Designing a nanobody against a Rhodobacterales transcription elongation factor

The target is a transcription elongation factor from Rhodobacterales, or possibly one domain of it.

Target sequence: MDKQALKAAMLALEAAELQEAREHYEAYLQESRLAENEPHERDEMASARIAADLAHGFDAPIHDHEAKIMALRDMDFAPRDSVGPGAVVSWNGRNFVVAVATQRFEVDGETYMGISMDSPVYRKIDGLAAGETFEMNGIEITLDRVV

Starting nanobody, numbered sequentially along the chain: EVQLVESGGGLVQAGDSLRLSCTASGRTSDIDATAWFRQAPGKEREFVSVIMFLFGGADYADSVRGRFSISADSAKNTVYLQMNSLKPEDTAVYYCAVDTKWDFGWLDSASDYDHWGQGTQVTVSS

Predicted complex (target, then binder):
């Protein structure tokens, strides 16, 4: 219920980010039309230039958001008693979702941020329950909620 | 102690790109996030972007999302801000900042950061 609305919000967030990344890339291609306007030009140099432009950062955000969407789709957001994939965890008045890294977002007036399952924080909290503590860099933190 | 040096600022025209660098030295192993803030003349310092090493992600202010990209080279202890499609309203002094407190805040407020660089000027003309 609450968790399914959260999953839908995260998918919508990543879909919006993907759309923005695609629009930025398309605008770049329009500005770069000079190479595409050469009649009969089909050589390997033009292909290499386009590939180099994509490698320099227009393609990476698209692939990153596509991967996050795929991961979210396959993830089980059913309520949990311990930290694991799809869990909502809270500490110090802040809410985090163990899934993919995201910007901050709001659902029903509460603010959340997604954290990556490859993150150092996840390695420390994986399997913990509400009321349990973890330490990072000498700082002890108590999990207030796990759902 | 952590020390931060920004570089890469300059004068460019609208539509141009520029890449800023923030190189950290000292006790860099304590850094859990590096952010960029900016301050235009007569305005308050505002959040631009953060790379969050503990959470494994990045975030951006709405005004720069889609145009700016933050990245890191851990071998050089350097964080970059790639700024594309620059506009005159991007004109500001850009500051890098790091969090070493590990209090796991949202990292979008200046008070979340305990070490700051001296800033680098970016000027975007029409």
């Amino acid at each position: 219920m609450d968790k399914q609305a959260l999953k839908a919000a995260m998918l919508a967030l990543e879909a919006a980010e993907l759309q923005e990344a695609r629009e930025h890339y398309e605008a770049y291609l329009q500005e770069s039309r000079l190479a595409e306007n050469e009649p009969h030009e089909r050589d390997e140099m033009a292909s290499a230039r386009i590939a180099a432009d994509l490698a320099h950062g227009f393609d990476a955000p698209i692939h990153d958001h596509e991967a996050k969407i795929m991961a979210l789709r396959d993830m089980d957001f059913a309520p949990r008693d311990s930290v694991g994939p799809g869990a909502v965890v809270s500490w110090n008045g802040r809410n985090f979702v163990v899934a993919v890294a995201t910007q901050r977002f709001e659902v029903d007036g509460e603010t959340y941020m997604g954290i990556s399952m490859d993150s150092p924080v996840y390695r420390k909290i994986d399997g913990l329950a509400a009321g349990e503590t973890f330490e990072m860099n000498g700082i002890e933190i108590t999990l207030d909620r796990v759902v | 102690e952590v020390q931060l040096v920004e570089s890469g600022g300059g004068l460019v025209q609208a539509g141009d790109s520029l890449r800023l660098s923030c190189t950290a030295s000292g006790r860099t192993s304590d850094i859990d996030a590096t952010a960029w803030f900016r301050q235009a003349p007569g305005k308050e310092r505002e959040f631009v972007s953060v790379i969050m090493f503990l959470f494994g992600g990045a975030d951006y202010a709405d005004s720069v999302r889609g145009r700016f990209s933050i990245s890191a080279d851990s071998a050089k202890n350097t964080v970059y801000l790639q700024m594309n499609s620059l506009k005159p309203e991007d004109t500001a002094v850009y500051y890098c900042a790091v969090d070493t407190k590990w209090d796991f805040g949202w990292l979008d407020s200046a008070s979340d950061y305990d070490h700051w660089g001296q800033g680098t000027q970016v000027t975007v003309s029409s």

All structures and outcomes here are computed predictions, and none has been tested by experiment.

What does W102Y do in the binder's CDR3 loop? The tryptophan rests against target M136, N137 and I139. The change is predicted to be deleterious, so the starting design remains the reference, the best design so far. The variant cannot be placed reliably on the target, which leaves no contacts to explain the result.

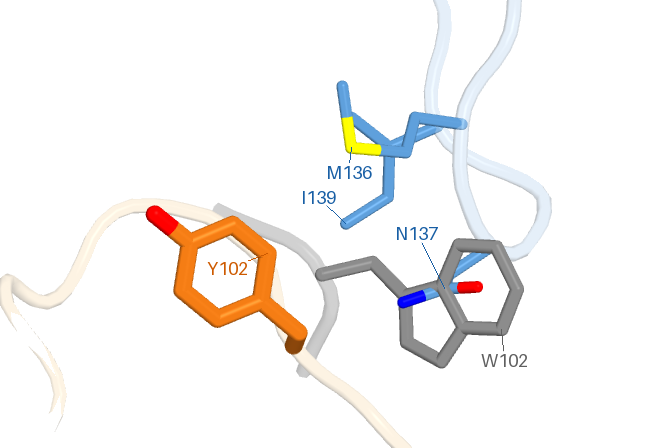
W102Y beside target M136, N137 and I139, with the old side chain in gray, the new one in orange and target residues in blue. Only one of the repeated predictions is pictured each time, with dashes for its possible hydrogen bonds; a bond that most other predictions lack is treated as absent in the text.

What happens when D108E lengthens an acidic side chain in CDR3? Binder D108 forms a salt bridge with target R104. The variant is a poorer predicted binder than the reference and is set aside. No dependable pose emerges, but since glutamate keeps the charge, the site may be sensitive to side-chain length.

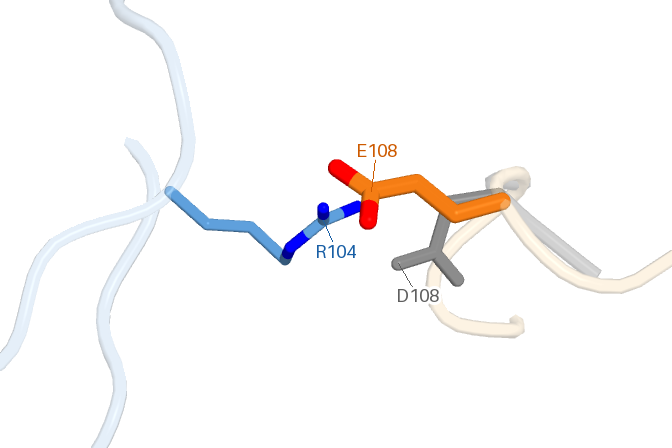
D108E laid onto the earlier design's pose, with target R104.

How does W106L, also in CDR3, affect the complex? The tryptophan spreads across target R94, R104, T111, Y112 and M113. With leucine the modelled interface deteriorates, and W106 stays. The variant's placement is uncertain, though a small aliphatic group plausibly cannot cover the surface that a broad, flat indole does.

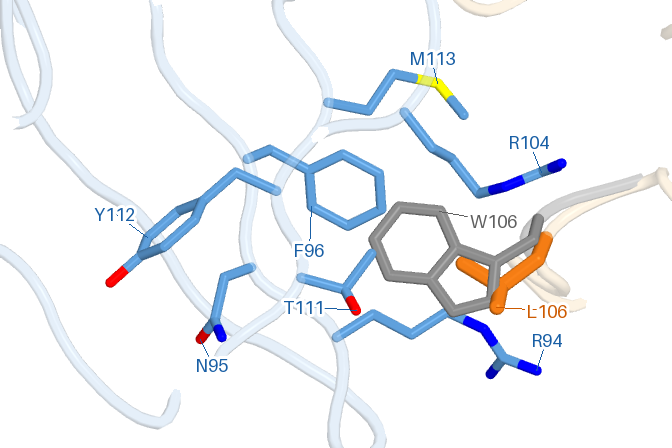
W106L laid onto the earlier design's pose, with target R94, N95, F96, R104, T111, Y112 and M113.

What about an aromatic ring at binder position 108, through D108Y? This replaces the aspartate that pairs with target R104. The change is predicted to be deleterious and is dropped. There is no trustworthy pose to inspect, but a neutral tyrosine cannot form a salt bridge, and its bulk may fit poorly too.

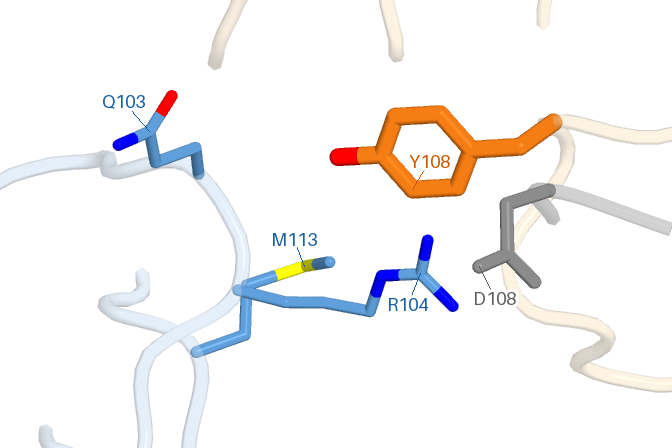
D108Y with target Q103, R104 and M113.

What comes of combining L54I in CDR2 with W106D? Binder L54 lies against target V121 and shares a backbone hydrogen bond with it, while W106 covers the patch around target R94 and M113. The pair gives a poorer predicted binder, and the reference stands. No clear binding arrangement is found. Losing the indole is a reasonable suspect given W106L, but the two effects cannot be separated.

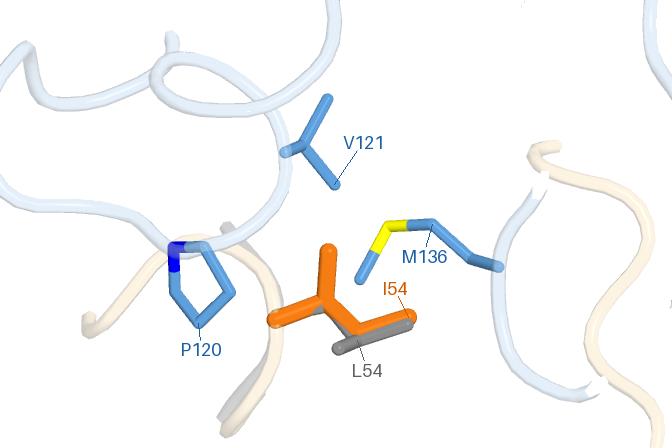
L54I laid onto the earlier design's pose, with target P120, V121 and M136.

How does the binder respond to L54K? A long, positively charged side chain replaces the leucine that touches target V121. The modelled interface improves, and this variant becomes the reference. K54 keeps the backbone bond to V121 and now leans on target M136. Binder D32 gains a hydrogen bond to target N137 and binder F55 meets target M113, while W102 loses its packing against target N137 and I139. Lysine may suit the site because its flexible carbon chain can lie along methionine while its tip stays in polar surroundings.

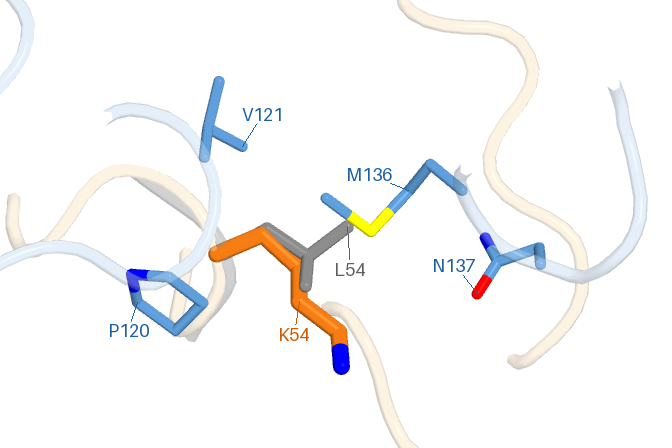
L54K with target P120, V121, M136 and N137.

What is the effect of W102F? In the new reference, this tryptophan only grazes target N137. The change is predicted to be beneficial and is carried forward with K54. F102 settles among target V121, F134, M136 and I141, and binder T100 gains a backbone hydrogen bond to N137. Binder F55, R67 and F104 lose their packing with target M113, H24 and W91, respectively. A compact, nonpolar ring seems to fit this hydrophobic cluster better than the larger indole. Tyrosine's hydroxyl may be unwelcome there, although W102Y was made without K54.

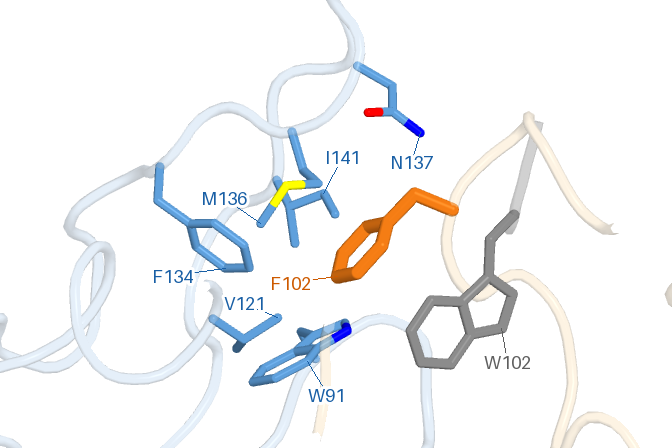
W102F with target W91, V121, F134, M136, N137 and I141.

What follows when F53L and F55A remove two rings from CDR2? F53 only brushes target P120, whereas F55 nestles against target W91, F96, I115 and V121 and bonds backbone to backbone with S116. The modelled interface deteriorates, so neither change is kept. L53 remains marginal, A55 only skims target I115, S116, S119 and V121, and binder W106 loses contact with target F96. Emptying the space filled by F55 is the likelier cause, though no variant isolates it.

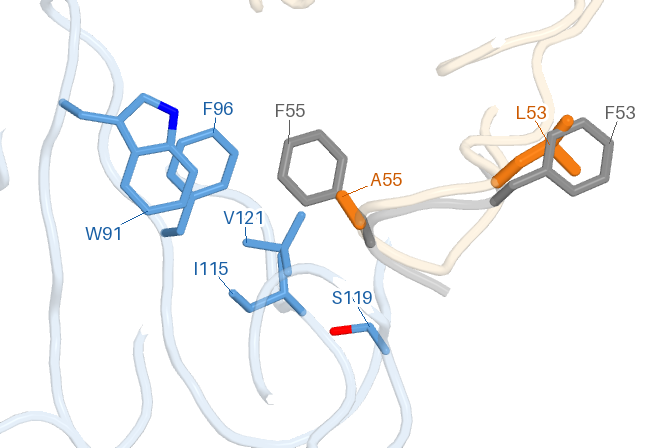
F55A and F53L with target W91, F96, I115, S119 and V121.

How do D30P in CDR1 and W106N act together? D30 makes a backbone hydrogen bond to target N137, and W106 contacts target R94, F96, R104, T111 and M113. This variant is a far poorer predicted binder and is discarded. P30 touches N137 without the bond, N106 offers only a hydrogen bond to R104, and binder F55 regains target M113. A small polar group probably cannot replace the indole's broad packing, in line with the other variants at 106, but proline may share the blame.

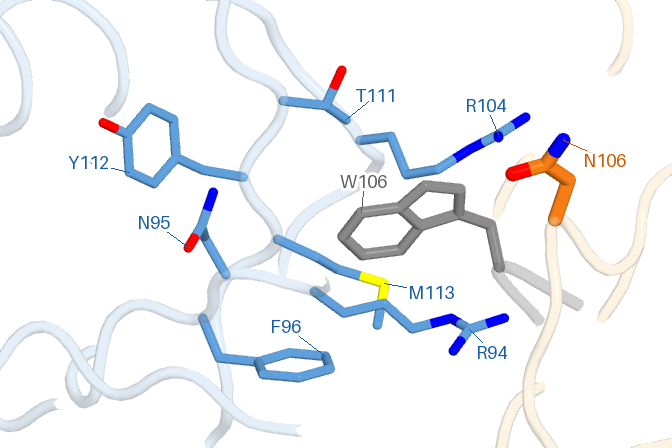
W106N with target R94, N95, F96, R104, T111, Y112 and M113.

What do F53P and T100R bring? Binder F53 makes glancing contact with target P120, and T100 in CDR3 has a backbone hydrogen bond to target N137. Together the changes are predicted to be deleterious, leaving the reference as it is. P53 sits loosely by target S119 and P120, and R100 scarcely meets N137, although binder F55 picks up target M113. The lost hydrogen bond or proline's constraint on the loop could each be responsible.

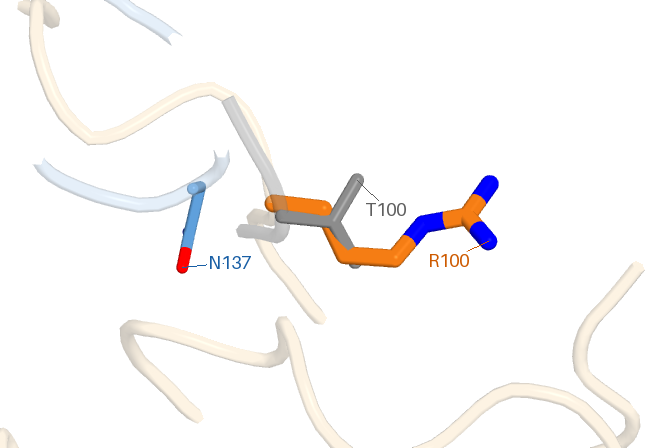
T100R with target N137.

What does reversing a charge with K54D do? The lysine now lies against target P120 and M136 and holds its backbone bond to V121. A poorer predicted binder results, and K54 is retained. D54 preserves that bond and the M136 contact but not the packing with P120. Binder F102 trades target V121 and F134 for N137, and T100 loses its bond to N137. The shorter, acidic side chain appears to unsettle neighbouring CDR3 contacts.

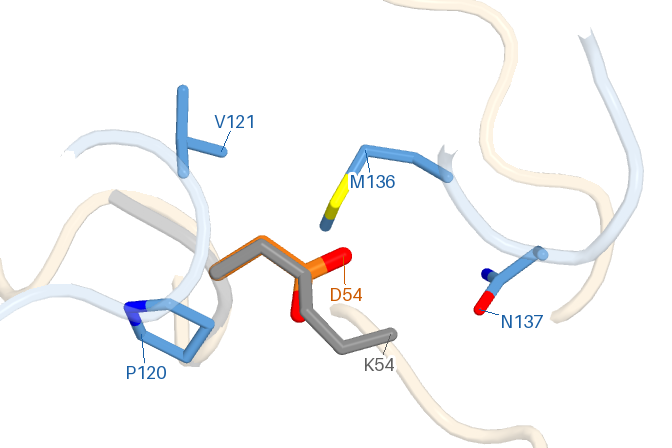
K54D with target P120, V121, M136 and N137.

How do D99N and L107F, both in CDR3, play out? Neither original residue has a steady contact with the target. The modelled interface improves, and both changes join the reference. N99 still makes no lasting contact, F107 lightly touches target M113, and binder F55 again packs against that methionine. These contacts explain little. An effect on loop shape is possible, and neither change can be credited alone.

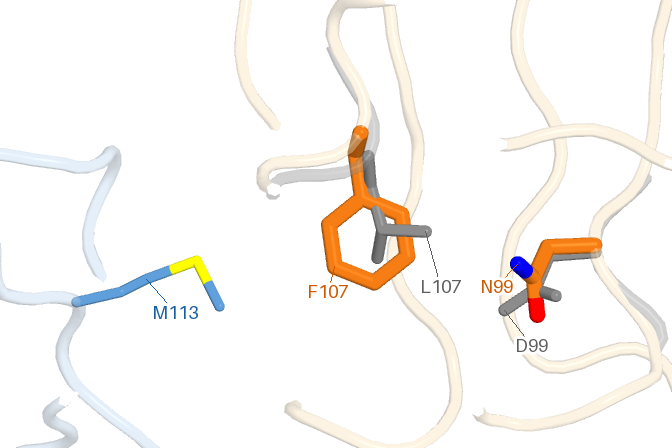
L107F and D99N with target M113.

What happens with M52L in CDR2? The binder's methionine sits against target M113. The change is predicted to be neutral, and the reference keeps M52. L52 makes the same contact and binder W106 adds target Y112, while hydrogen bonds from binder K54 to target N137 and from binder G66 to target H24 disappear. Either hydrophobic side chain seems able to serve here.

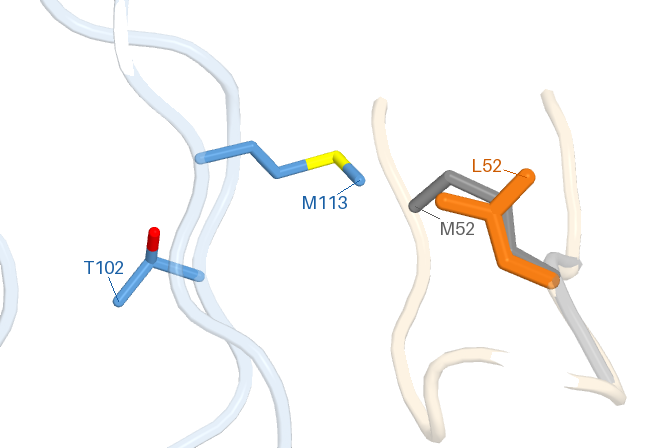
M52L with target T102 and M113.

What is the result of pairing F107Y with D108N? F107 brushes target M113, and D108 makes the salt bridge to target R104. The modelled interface deteriorates, and both changes are left behind. Y107 has no steady contact, and N108 touches R104 without charge pairing. Binder D32 and K54 lose their hydrogen bonds to target N137, and K54 also leaves target P120. The missing charge is a plausible cause, though the added hydroxyl may contribute.

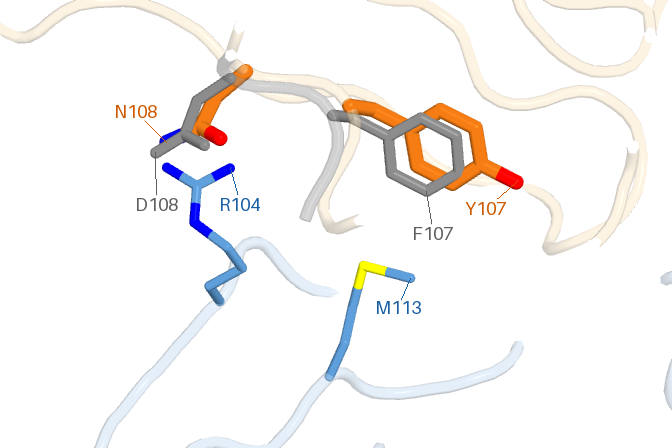
D108N and F107Y with target R104 and M113.

How does K54L, which restores the starting residue, fare in this background? K54 contacts target P120 and M136 and hydrogen bonds to N137 as well as the V121 backbone. The reversal is predicted to be deleterious, so lysine stays. L54 keeps the backbone bond and rests on V121 and M136, and binder framework residue N84 meets target F58. Leucine has no polar tip for N137 and no longer packs against P120, which probably accounts for the difference.

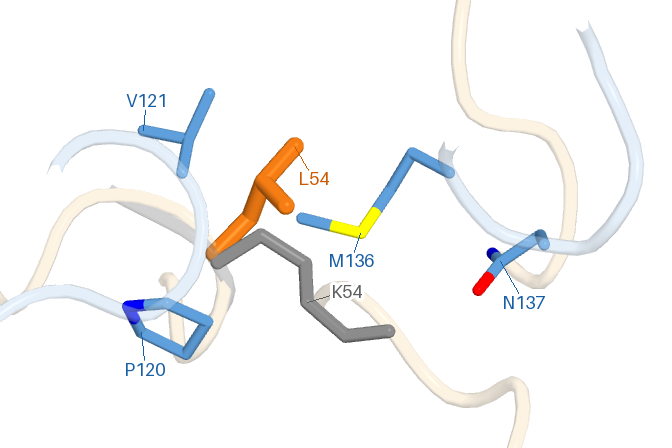
K54L with target P120, V121, M136 and N137.

What about a small polar residue there, with K54T? It replaces the same lysine, which spans target P120, V121, M136 and N137. The modelled interface deteriorates sharply, and the reference is unchanged. T54 holds only the backbone bond to V121. Binder D30 and D32 lose their bonds to N137, and M52 parts from target M113. New contacts from binder R67, N84 and F102 to target H24, F58 and N137, respectively, do not compensate. Short, branched threonine seems unable to pack against M136, as lysine, leucine and aspartate all can.

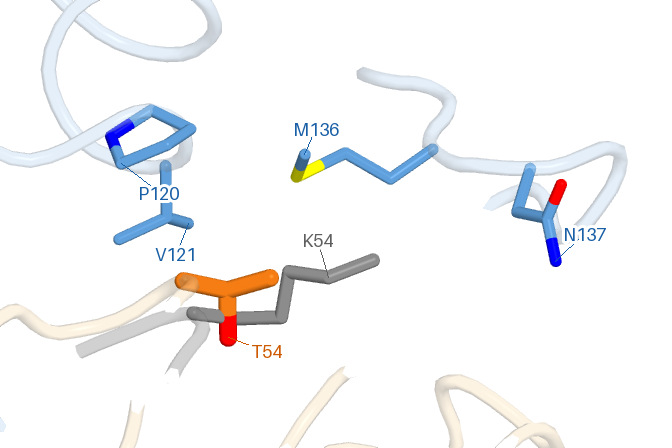
K54T with target P120, V121, M136 and N137.

The best design overall carries L54K, D99N, W102F and L107F. It is a far better predicted binder than the starting nanobody, and its interface is modelled with confidence.

Final sequence: EVQLVESGGGLVQAGDSLRLSCTASGRTSDIDATAWFRQAPGKEREFVSVIMFKFGGADYADSVRGRFSISADSAKNTVYLQMNSLKPEDTAVYYCAVNTKFDFGWFDSASDYDHWGQGTQVTVSS

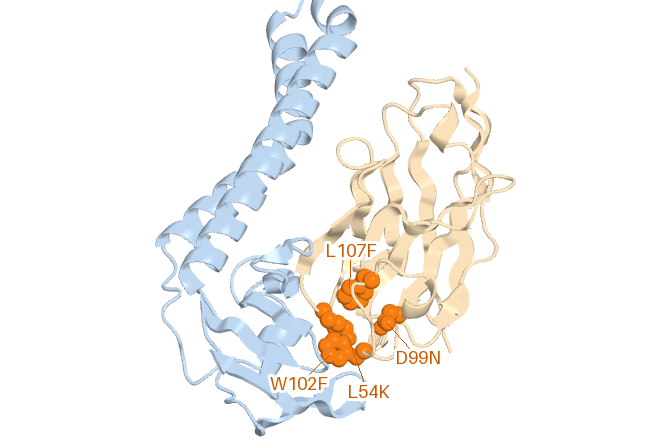
The whole final complex, with the target in pale blue, the binder in pale orange and the side chains that differ from the start as orange spheres.

What does this target want from a binder? The predictions favor an aromatic core. Phenylalanine at binder position 102 fits among target W91, V121, F134, M136 and I141, while binder F55 covers target W91, F96, M113 and V121. Tryptophan at 106 spans target R94, F96, R104, T111 and M113. Around this core, they favor lysine at 54, which reaches target P120, M136 and N137, and aspartate at 108, paired with target R104. Position 52 accepts methionine or leucine, and N99 and F107 are favored as a pair.

Hydrogen bonds from binder D30, D32 and T100 to target N137 also appear worth preserving. Binder D59, R65 and G66 extend the modelled interface to target Q103, E17 and H24, but no variant tests them. The predictions argue against leucine, aspartate and especially threonine at 54, tyrosine at 102, and longer or uncharged residues at 108. They also discourage giving up the ring at 106 and, on the evidence of a paired change, the ring at 55.